How does a helix get a grip on a surface where oily side chains lie among amides, exposed backbone and charges of both signs? Covering the oily groups is favorable, but each polar group covered along with them gives up water and needs a new partner. That was the problem posed by this site on a bacterial PilT-like protein.

The target sequence: MNLLLDTHVFLWLRLTPDKISPKILDAYYDINNEVFLSMASIWEIQIKFQLGKLELSLPLNQLIQEQRINNGLLILPIETDHIYALNELPRHHNDPFDRMILAQAKLENLHLVSADTVFSHYDVDLIW

The starting design, a minibinder of 68 residues: NNSEIEKILKKAIKIAQKIIKKLRYEIIILERSGDDSPEVKQKIEELKEMLEIAEQINRALYKALQSL

Folding the sequences together gives this model.
């Protein structure tokens, strides 16, 4: 499966892995799965860090590079088609980062990995 | 040539990443099992040593790839 992590799951896997459900843990560590992180998530983390709402044990660039090197994390860039796909999303919530991640998951046929039940209202493949 | 060496290094990194994931998963499963016997604790320490070596090897492979 091709997995797209939401921002919270990525942070939990790195900082507080005890919060990860067995289902998400099993999906993440399955060697047959490829794991993506959106640039939208990286941008959200940077914003929260600069606002003092998130603490990181390493600089964000080092944290991301460690995941790319040792875990094969793939970075999903934002394309213009992802932005246009926002027009097709129902308005179940307003978080612009979550909406971008949803649009990317839907357009790229990725399994969205999240603990947030709001995503169950969307037509997207969800692991939670 | 560098193209052939690059392909070999990328394949080796991919294999190392799979090994690292398997080791991390096994450690997490044992830690969550609730079994704190000396045998399980020793197994966890052995797996952590293997993980450290696998990560060191993969960093060396990645450095070699970057130097091409």
């Amino acid at each position: 499966m091709n997995l797209l992590l939401d921002t919270h799951v990525f942070l939990w896997l790195r900082l507080t892995p005890d919060k990860i459900s067995p289902k998400i843990l099993d999906a993440y560590y399955d060697i047959n799965n490829e794991v993506f992180l959106s640039m939208a998530s990286i941008w959200e983390i940077q914003i929260k860090f600069q606002l003092g709402k998130l603490e990181l044990s390493l600089p964000l660039n080092q944290l991301i590079q460690e995941q790319r090197i040792n875990n094969g994390l793939l970075i999903l860039p934002i394309e213009t088609d992802h932005i246009y796909a926002l027009n097709e999303l129902p308005r179940h919530h307003n978080d612009p980062f979550d909406r971008m991640i949803l649009a990317q998951a839907k357009l790229e046929n990725l399994h969205l990995v999240s603990a947030d039940t709001v995503f169950s209202h969307y037509d997207v493949d969800l692991i939670w | 040539n560098n193209s052939e060496i690059e392909k070999i290094l990328k394949k080796a990194i991919k294999i190392a990443q799979k090994i690292i994931k398997k080791l991390r998963y096994e450690i997490i499963i044992l830690e969550r099992s609730g079994d704190d016997s000396p045998e399980v604790k020793q197994k966890i320490e052995e797996l952590k040593e293997m993980l450290e070596i696998a990560e060191q090897i993969n960093r060396a492979l990645y450095k070699a790839l970057q130097s091409l």

Every structure and binding effect described here was computed, and none was measured.

At the start, the binder's first helix supplied most of the interface. It ran from the target's Ile69, Asn70 and Asn71, across its Tyr29, toward its Pro17 and Ile20. The second helix lay beside target Ile69 and Asn70. Each step altered the best design so far, which we will call the reference, and was judged against it.

## Step 1: K22E

According to the structural model, K22E sharply decreased binding. Lys22, on the binder's first helix, had rested against target Ile31, and with glutamate the binder could no longer be placed reliably. The change both shortened the side chain and reversed its charge, so either could have mattered. It was dropped.

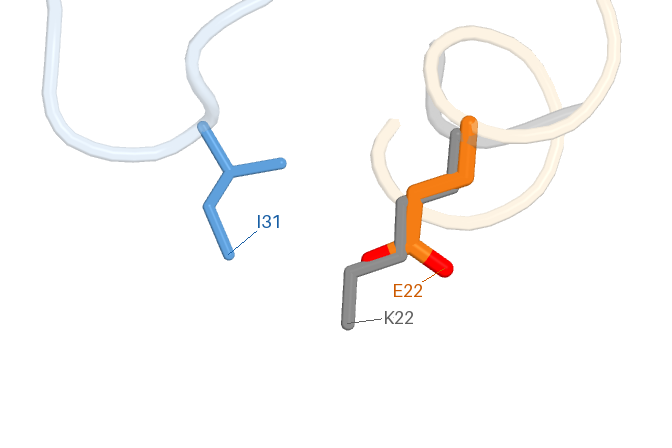
K22E beside target Ile31, with the old side chain in gray, the new one in orange and the target in blue. Here and below, any dashes link polar atoms that lie close in one sampled model; the text goes by what most predictions agree on, which may be fewer bonds.

## Step 2: N58A and Y62T

Next came N58A with Y62T, and predicted affinity was roughly maintained. On the second helix, alanine gave up Asn58's hydrogen bonds to target Asn70 and the Ile69 backbone, while threonine kept Tyr62's contact with Ile69. Binder Arg24 also lost its hydrogen bond to target Asn71. The pair could not reveal what each change did alone, and the reference stood.

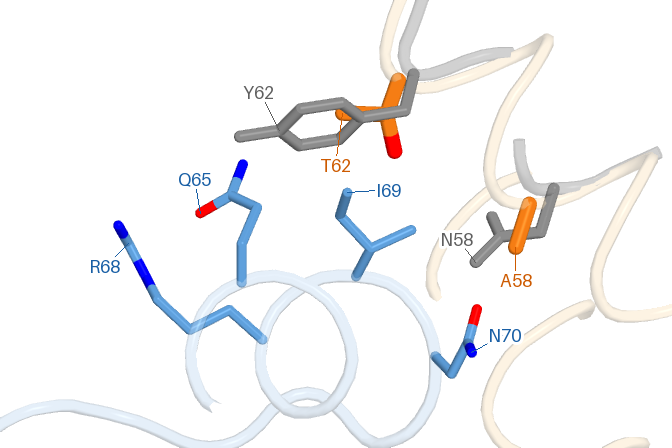
N58A and Y62T near target Gln65, Arg68, Ile69 and Asn70.

## Step 3: R24E

With R24E, the modelled interface was likely better than that of the reference. Arg24, on the first helix, had formed a salt bridge with target Glu66 but sat close to the positive charge of target Arg14. Glutamate paired with Arg14 instead, kept the hydrogen bond to target Asn71, and added one to target Tyr29 while still lying against it. Turning repulsion into attraction plausibly helped. This design became the reference.

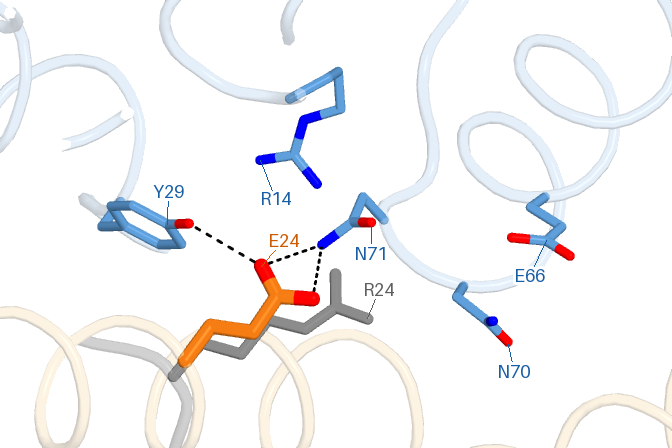
R24E among target Arg14, Tyr29, Glu66, Asn70 and Asn71.

## Step 4: Y62T

Versus the reference, Y62T alone was predicted to bind worse. Threonine still touched target Ile69, but binder Asn58, a turn away, lost its hydrogen bond to target Asn70. A small, branched side chain may have covered the isoleucine less well than an aromatic ring. The binder kept Tyr62.

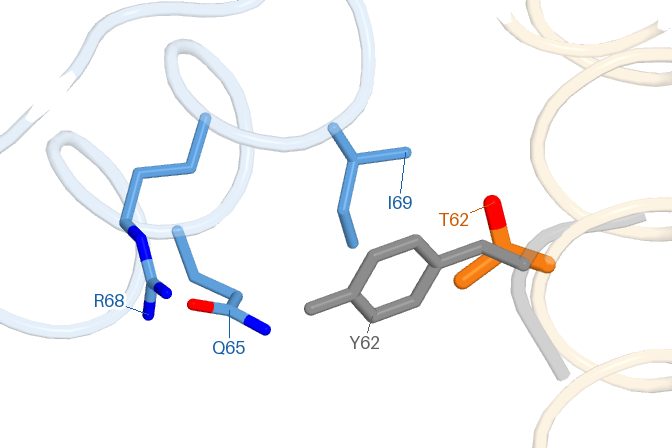
Y62T with target Gln65, Arg68 and Ile69.

## Step 5: I29E

Introducing I29E brought a steep decline in predicted binding. Ile29, on the first helix, had only grazed target Leu25, yet the variant had no dependable bound arrangement. So faint a contact did not explain the loss, although a charge near that leucine may have been costly. Isoleucine stayed.

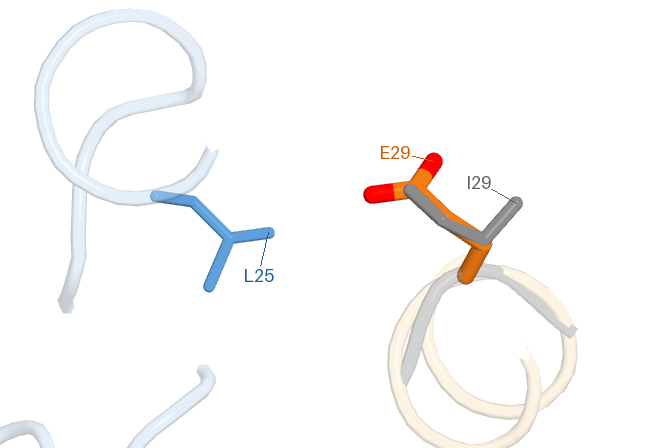
I29E near target Leu25, with the variant laid onto the earlier design's pose.

## Step 6: Q17A and Y25F

In the model, Q17A with Y25F greatly decreased binding. On the first helix, Gln17 had hydrogen-bonded to the backbone of target Ile69, and Tyr25 to target Asp26. The changes removed the amide and the hydroxyl capable of those bonds, and no convincing complex emerged. Neither change could be blamed individually, and neither was kept.

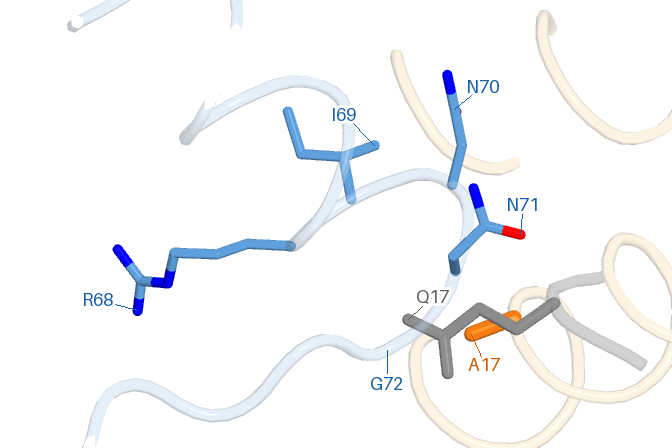
Q17A beside the target stretch from Arg68 to Gly72.

## Step 7: K18N

Then came K18N, and predicted affinity improved. At this first-helix position, asparagine leaned on target Ile31 just as lysine had, while binder Lys22 lost its own contact with Ile31. The contacts offered no clear reason for the gain, though removing a charge from a lysine-rich stretch might have eased repulsion within the helix. K18N joined R24E in the reference.

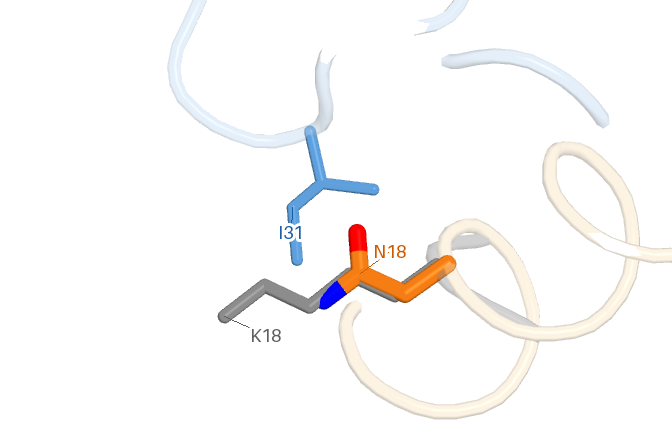
K18N next to target Ile31.

## Step 8: Y25M

The computed interface for Y25M was likely far worse than the reference's. Binder Tyr25 had lain against target Leu25 and Tyr29 while hydrogen-bonding to Asp26. Methionine touched all three but made no hydrogen bond. This suggested that the pocket needed a rigid ring, a polar tip or both, and tyrosine was retained.

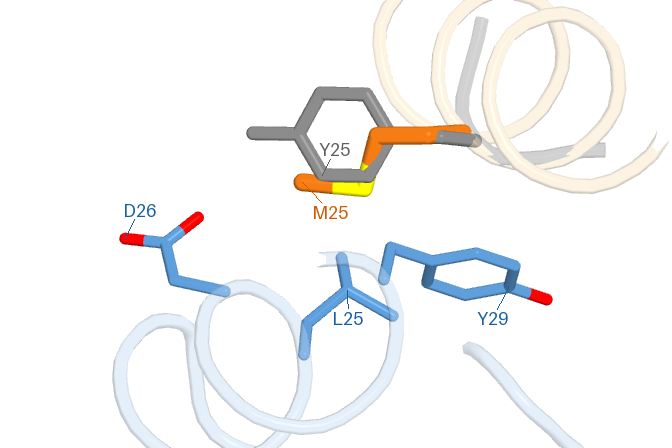
Y25M among target Leu25, Asp26 and Tyr29.

## Step 9: E55Q

Compared with the reference, E55Q was expected to bind about equally well. Glu55, on the second helix, had rested against target Asn70, and the similarly shaped glutamine did the same. The charge seemed to count for little there. The reference was unchanged.

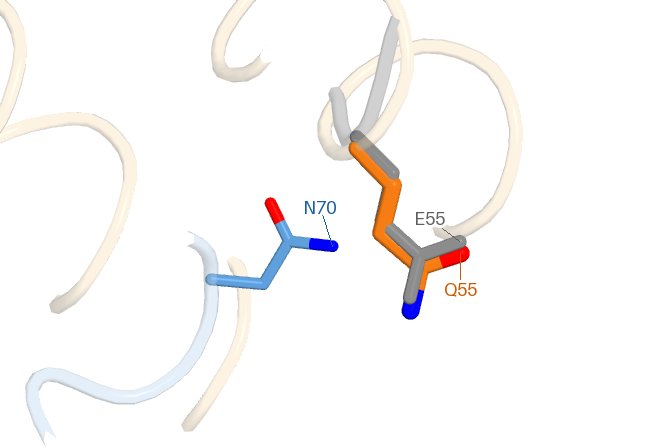
E55Q beside target Asn70.

## Step 10: Q17R and I28H

Putting in Q17R and I28H gave a decline in modelled binding. Arginine kept Gln17's hydrogen bond to the target's Ile69 backbone and added one to its Arg68 backbone. Farther along the first helix, histidine preserved Ile28's contacts with target Pro17 and Leu25 but lost Tyr29, while binder Arg32 gained a contact with target Pro22. Poorer coverage of Tyr29 may have outweighed the additions, but the two changes were not separated. Both were discarded.

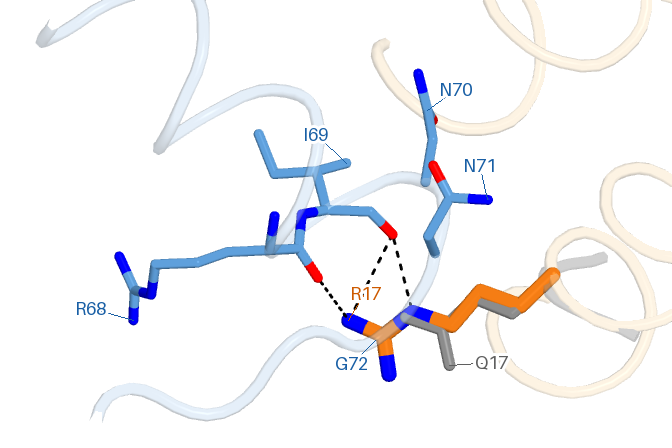
Q17R with target Arg68, Ile69, Asn70, Asn71 and Gly72.

## Step 11: N58A

According to the structural model, N58A alone increased binding. Binder Asn58 had hydrogen-bonded to target Asn70 and the Ile69 backbone, whereas alanine hardly reached either. Meanwhile, binder Gln17 gained a contact with target Asn71.

Why might losing hydrogen bonds help? They may scarcely have repaid the cost of stripping water from the amide, and alanine suits a helix better than asparagine. In step 2, Y62T might have masked such a gain, although the reference was different then. N58A was carried forward.

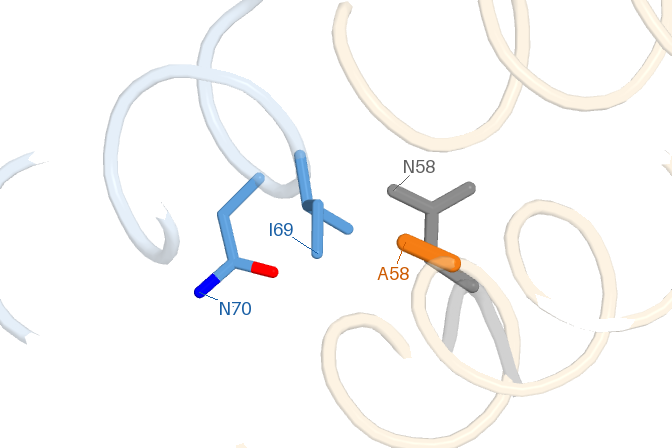
N58A near target Ile69 and Asn70.

## Step 12: E24Q

E24Q followed, and predicted affinity held about level. Glutamine lost the salt bridge to target Arg14 and the hydrogen bond to Tyr29, but stayed against that ring and bonded to target Asn71. Binder Ile28 lost touch with target Pro17. Since a neutral residue served about as well, the gain in step 3 probably owed more to removing arginine than to forming a salt bridge. The reference kept Glu24.

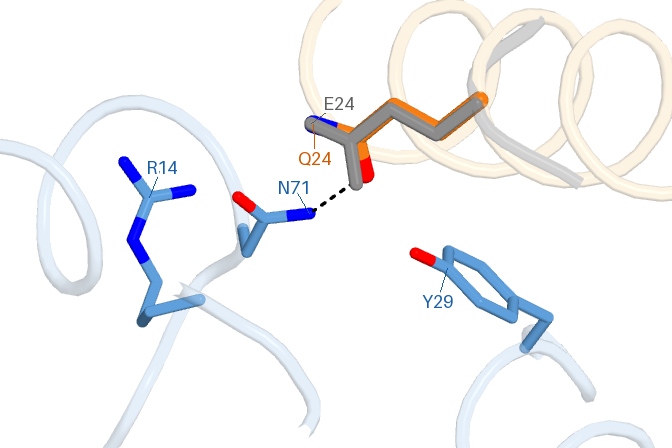
E24Q with target Arg14, Tyr29 and Asn71.

## Step 13: K22M

For K22M, the predicted interface was likely much poorer than that of the reference. There, binder Lys22 was again touching target Ile31, but with methionine no trustworthy placement was found. Methionine offers a similarly long, flexible chain, so the missing positive charge became the main suspect. Lysine remained.

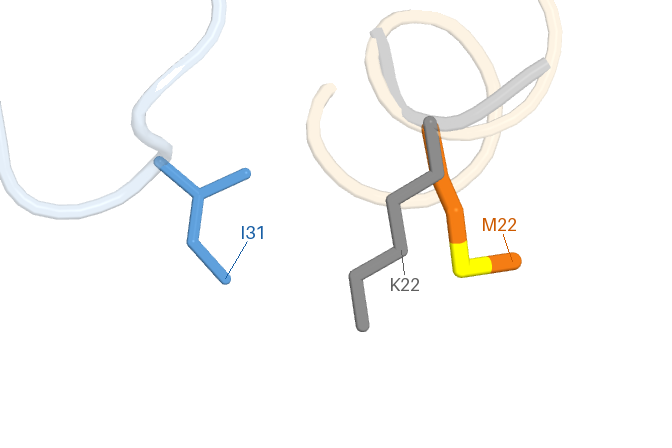
K22M by target Ile31, with the variant superimposed on the earlier design's pose.

## Step 14: E55Q and R59K

Versus the reference, E55Q with R59K was predicted to bind about as well. On the second helix, Gln55 maintained the contact with target Asn70, and Lys59, like the arginine before it, merely brushed target Ile69. These conservative swaps left the contacts as they were, and neither was adopted.

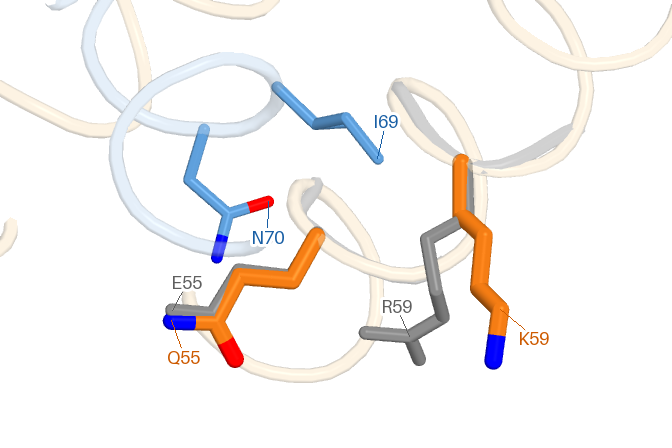
E55Q and R59K near target Ile69 and Asn70.

## Step 15: Q17M

Introducing Q17M produced a large drop in computed binding. Binder Gln17 had hydrogen-bonded to the backbone of target Arg68 and Ile69. Methionine settled against target Ile69, Asn70 and Gly72 but had no donor to offer, so it probably covered polar backbone without satisfying it. Glutamine stayed.

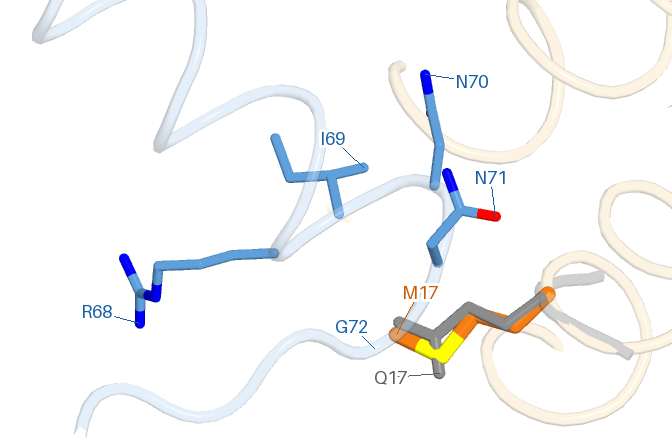
Q17M alongside target residues Arg68 through Gly72.

## Step 16: K22A

In the structural model, K22A strongly decreased binding. Alanine removed most of the side chain that had met target Ile31, and the binder's position became uncertain. Glutamate, methionine and alanine had now fared alike, and all lacked the positive charge. The contacts showed no charged partner for binder Lys22, however, so its role remained unexplained. The change was rejected.

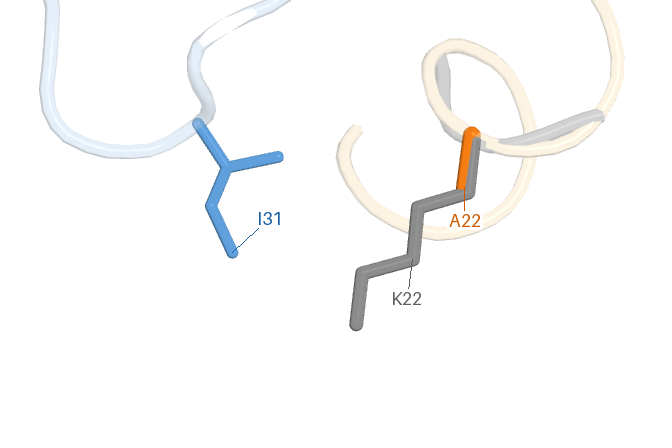
K22A near target Ile31, with the variant overlaid on the earlier design's pose.

## Step 17: I8K and K63E

I8K and K63E were made together, and predicted affinity improved. Neither position 8 on the first helix nor position 63 on the second had a lasting contact with the target, before or after. The effect may have been indirect, through the binder's fold or surface charge, and could not be assigned to either change. Both entered the reference.

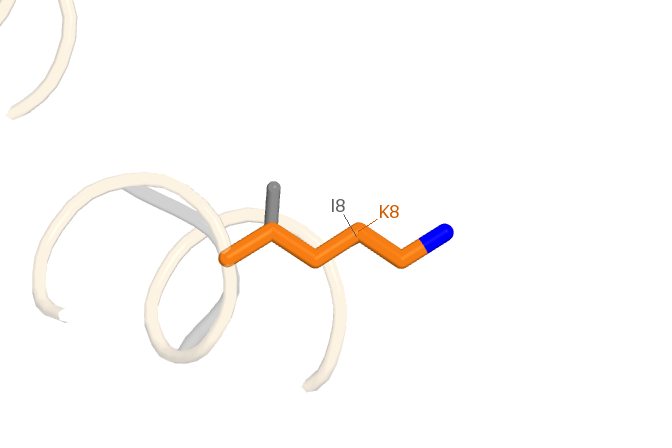
I8K, with no target residue close enough to be drawn.

## Step 18: E55Q

With E55Q in this new background, the modelled interface was likely on a par with the reference's. Glutamine once more took over glutamate's contact with target Asn70, supporting the view that this position was indifferent to losing its charge. The binder kept Glu55.

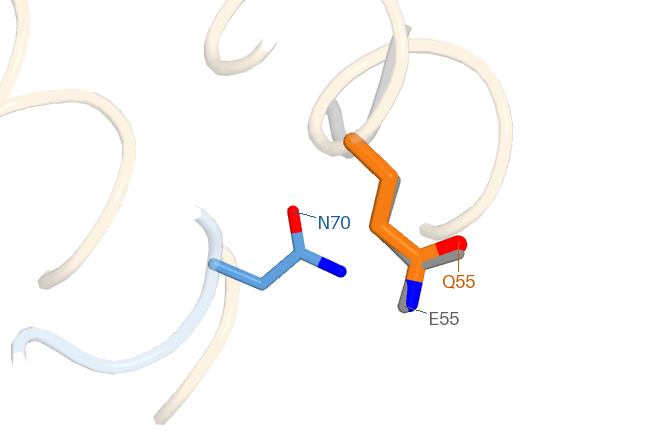
E55Q next to target Asn70.

## What the predictions favored

The best design came from step 17 and carried I8K, K18N, R24E, N58A and K63E. It was predicted to bind far better than the starting design, and its interface was modelled with confidence.

Its sequence: NNSEIEKKLKKAIKIAQNIIKKLEYEIIILERSGDDSPEVKQKIEELKEMLEIAEQIARALYEALQSL

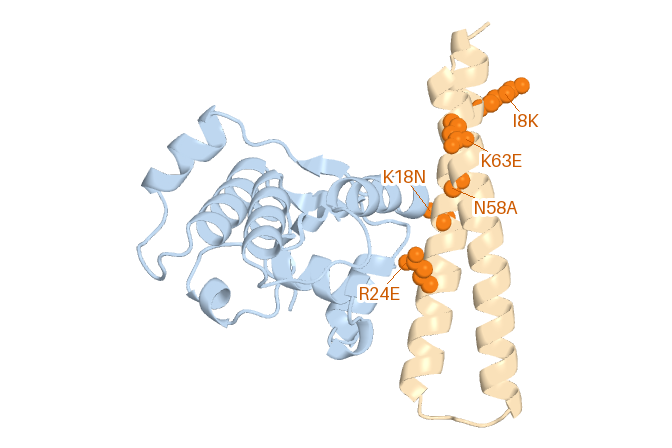
The whole final complex, with the target in pale blue, the binder in pale orange and the side chains that differ from the start as orange spheres.

So what did this target want? The predictions favored a first helix that combined nonpolar coverage with well-placed hydrogen bonds. Binder Gln17 offered an amide to the backbone of target Arg68 and Ile69. Binder Tyr25 supplied a ring for target Leu25 and Tyr29 and a hydroxyl for Asp26. At position 24, facing target Arg14, glutamate or glutamine suited the site. Position 22 called for lysine, and position 18 did better with asparagine, both for reasons the contacts left open.

Binder Ile20, Lys21, Ile28 and Arg32 completed that face, though none was varied alone. On the second helix, the predictions favored a small alanine at 58 and a tyrosine at 62, which in the final design covered target Ile69 and hydrogen-bonded to Gln65. Position 55 accepted an acid or an amide, and away from the interface Lys8 and Glu63 were favored as a pair.

The predictions argued against arginine at binder position 24, glutamate at 29, threonine at 62 and giving up the lysine at 22. They also argued strongly against methionine at 17 or 25, where it still touched the target but left the hydrogen bonds unmade.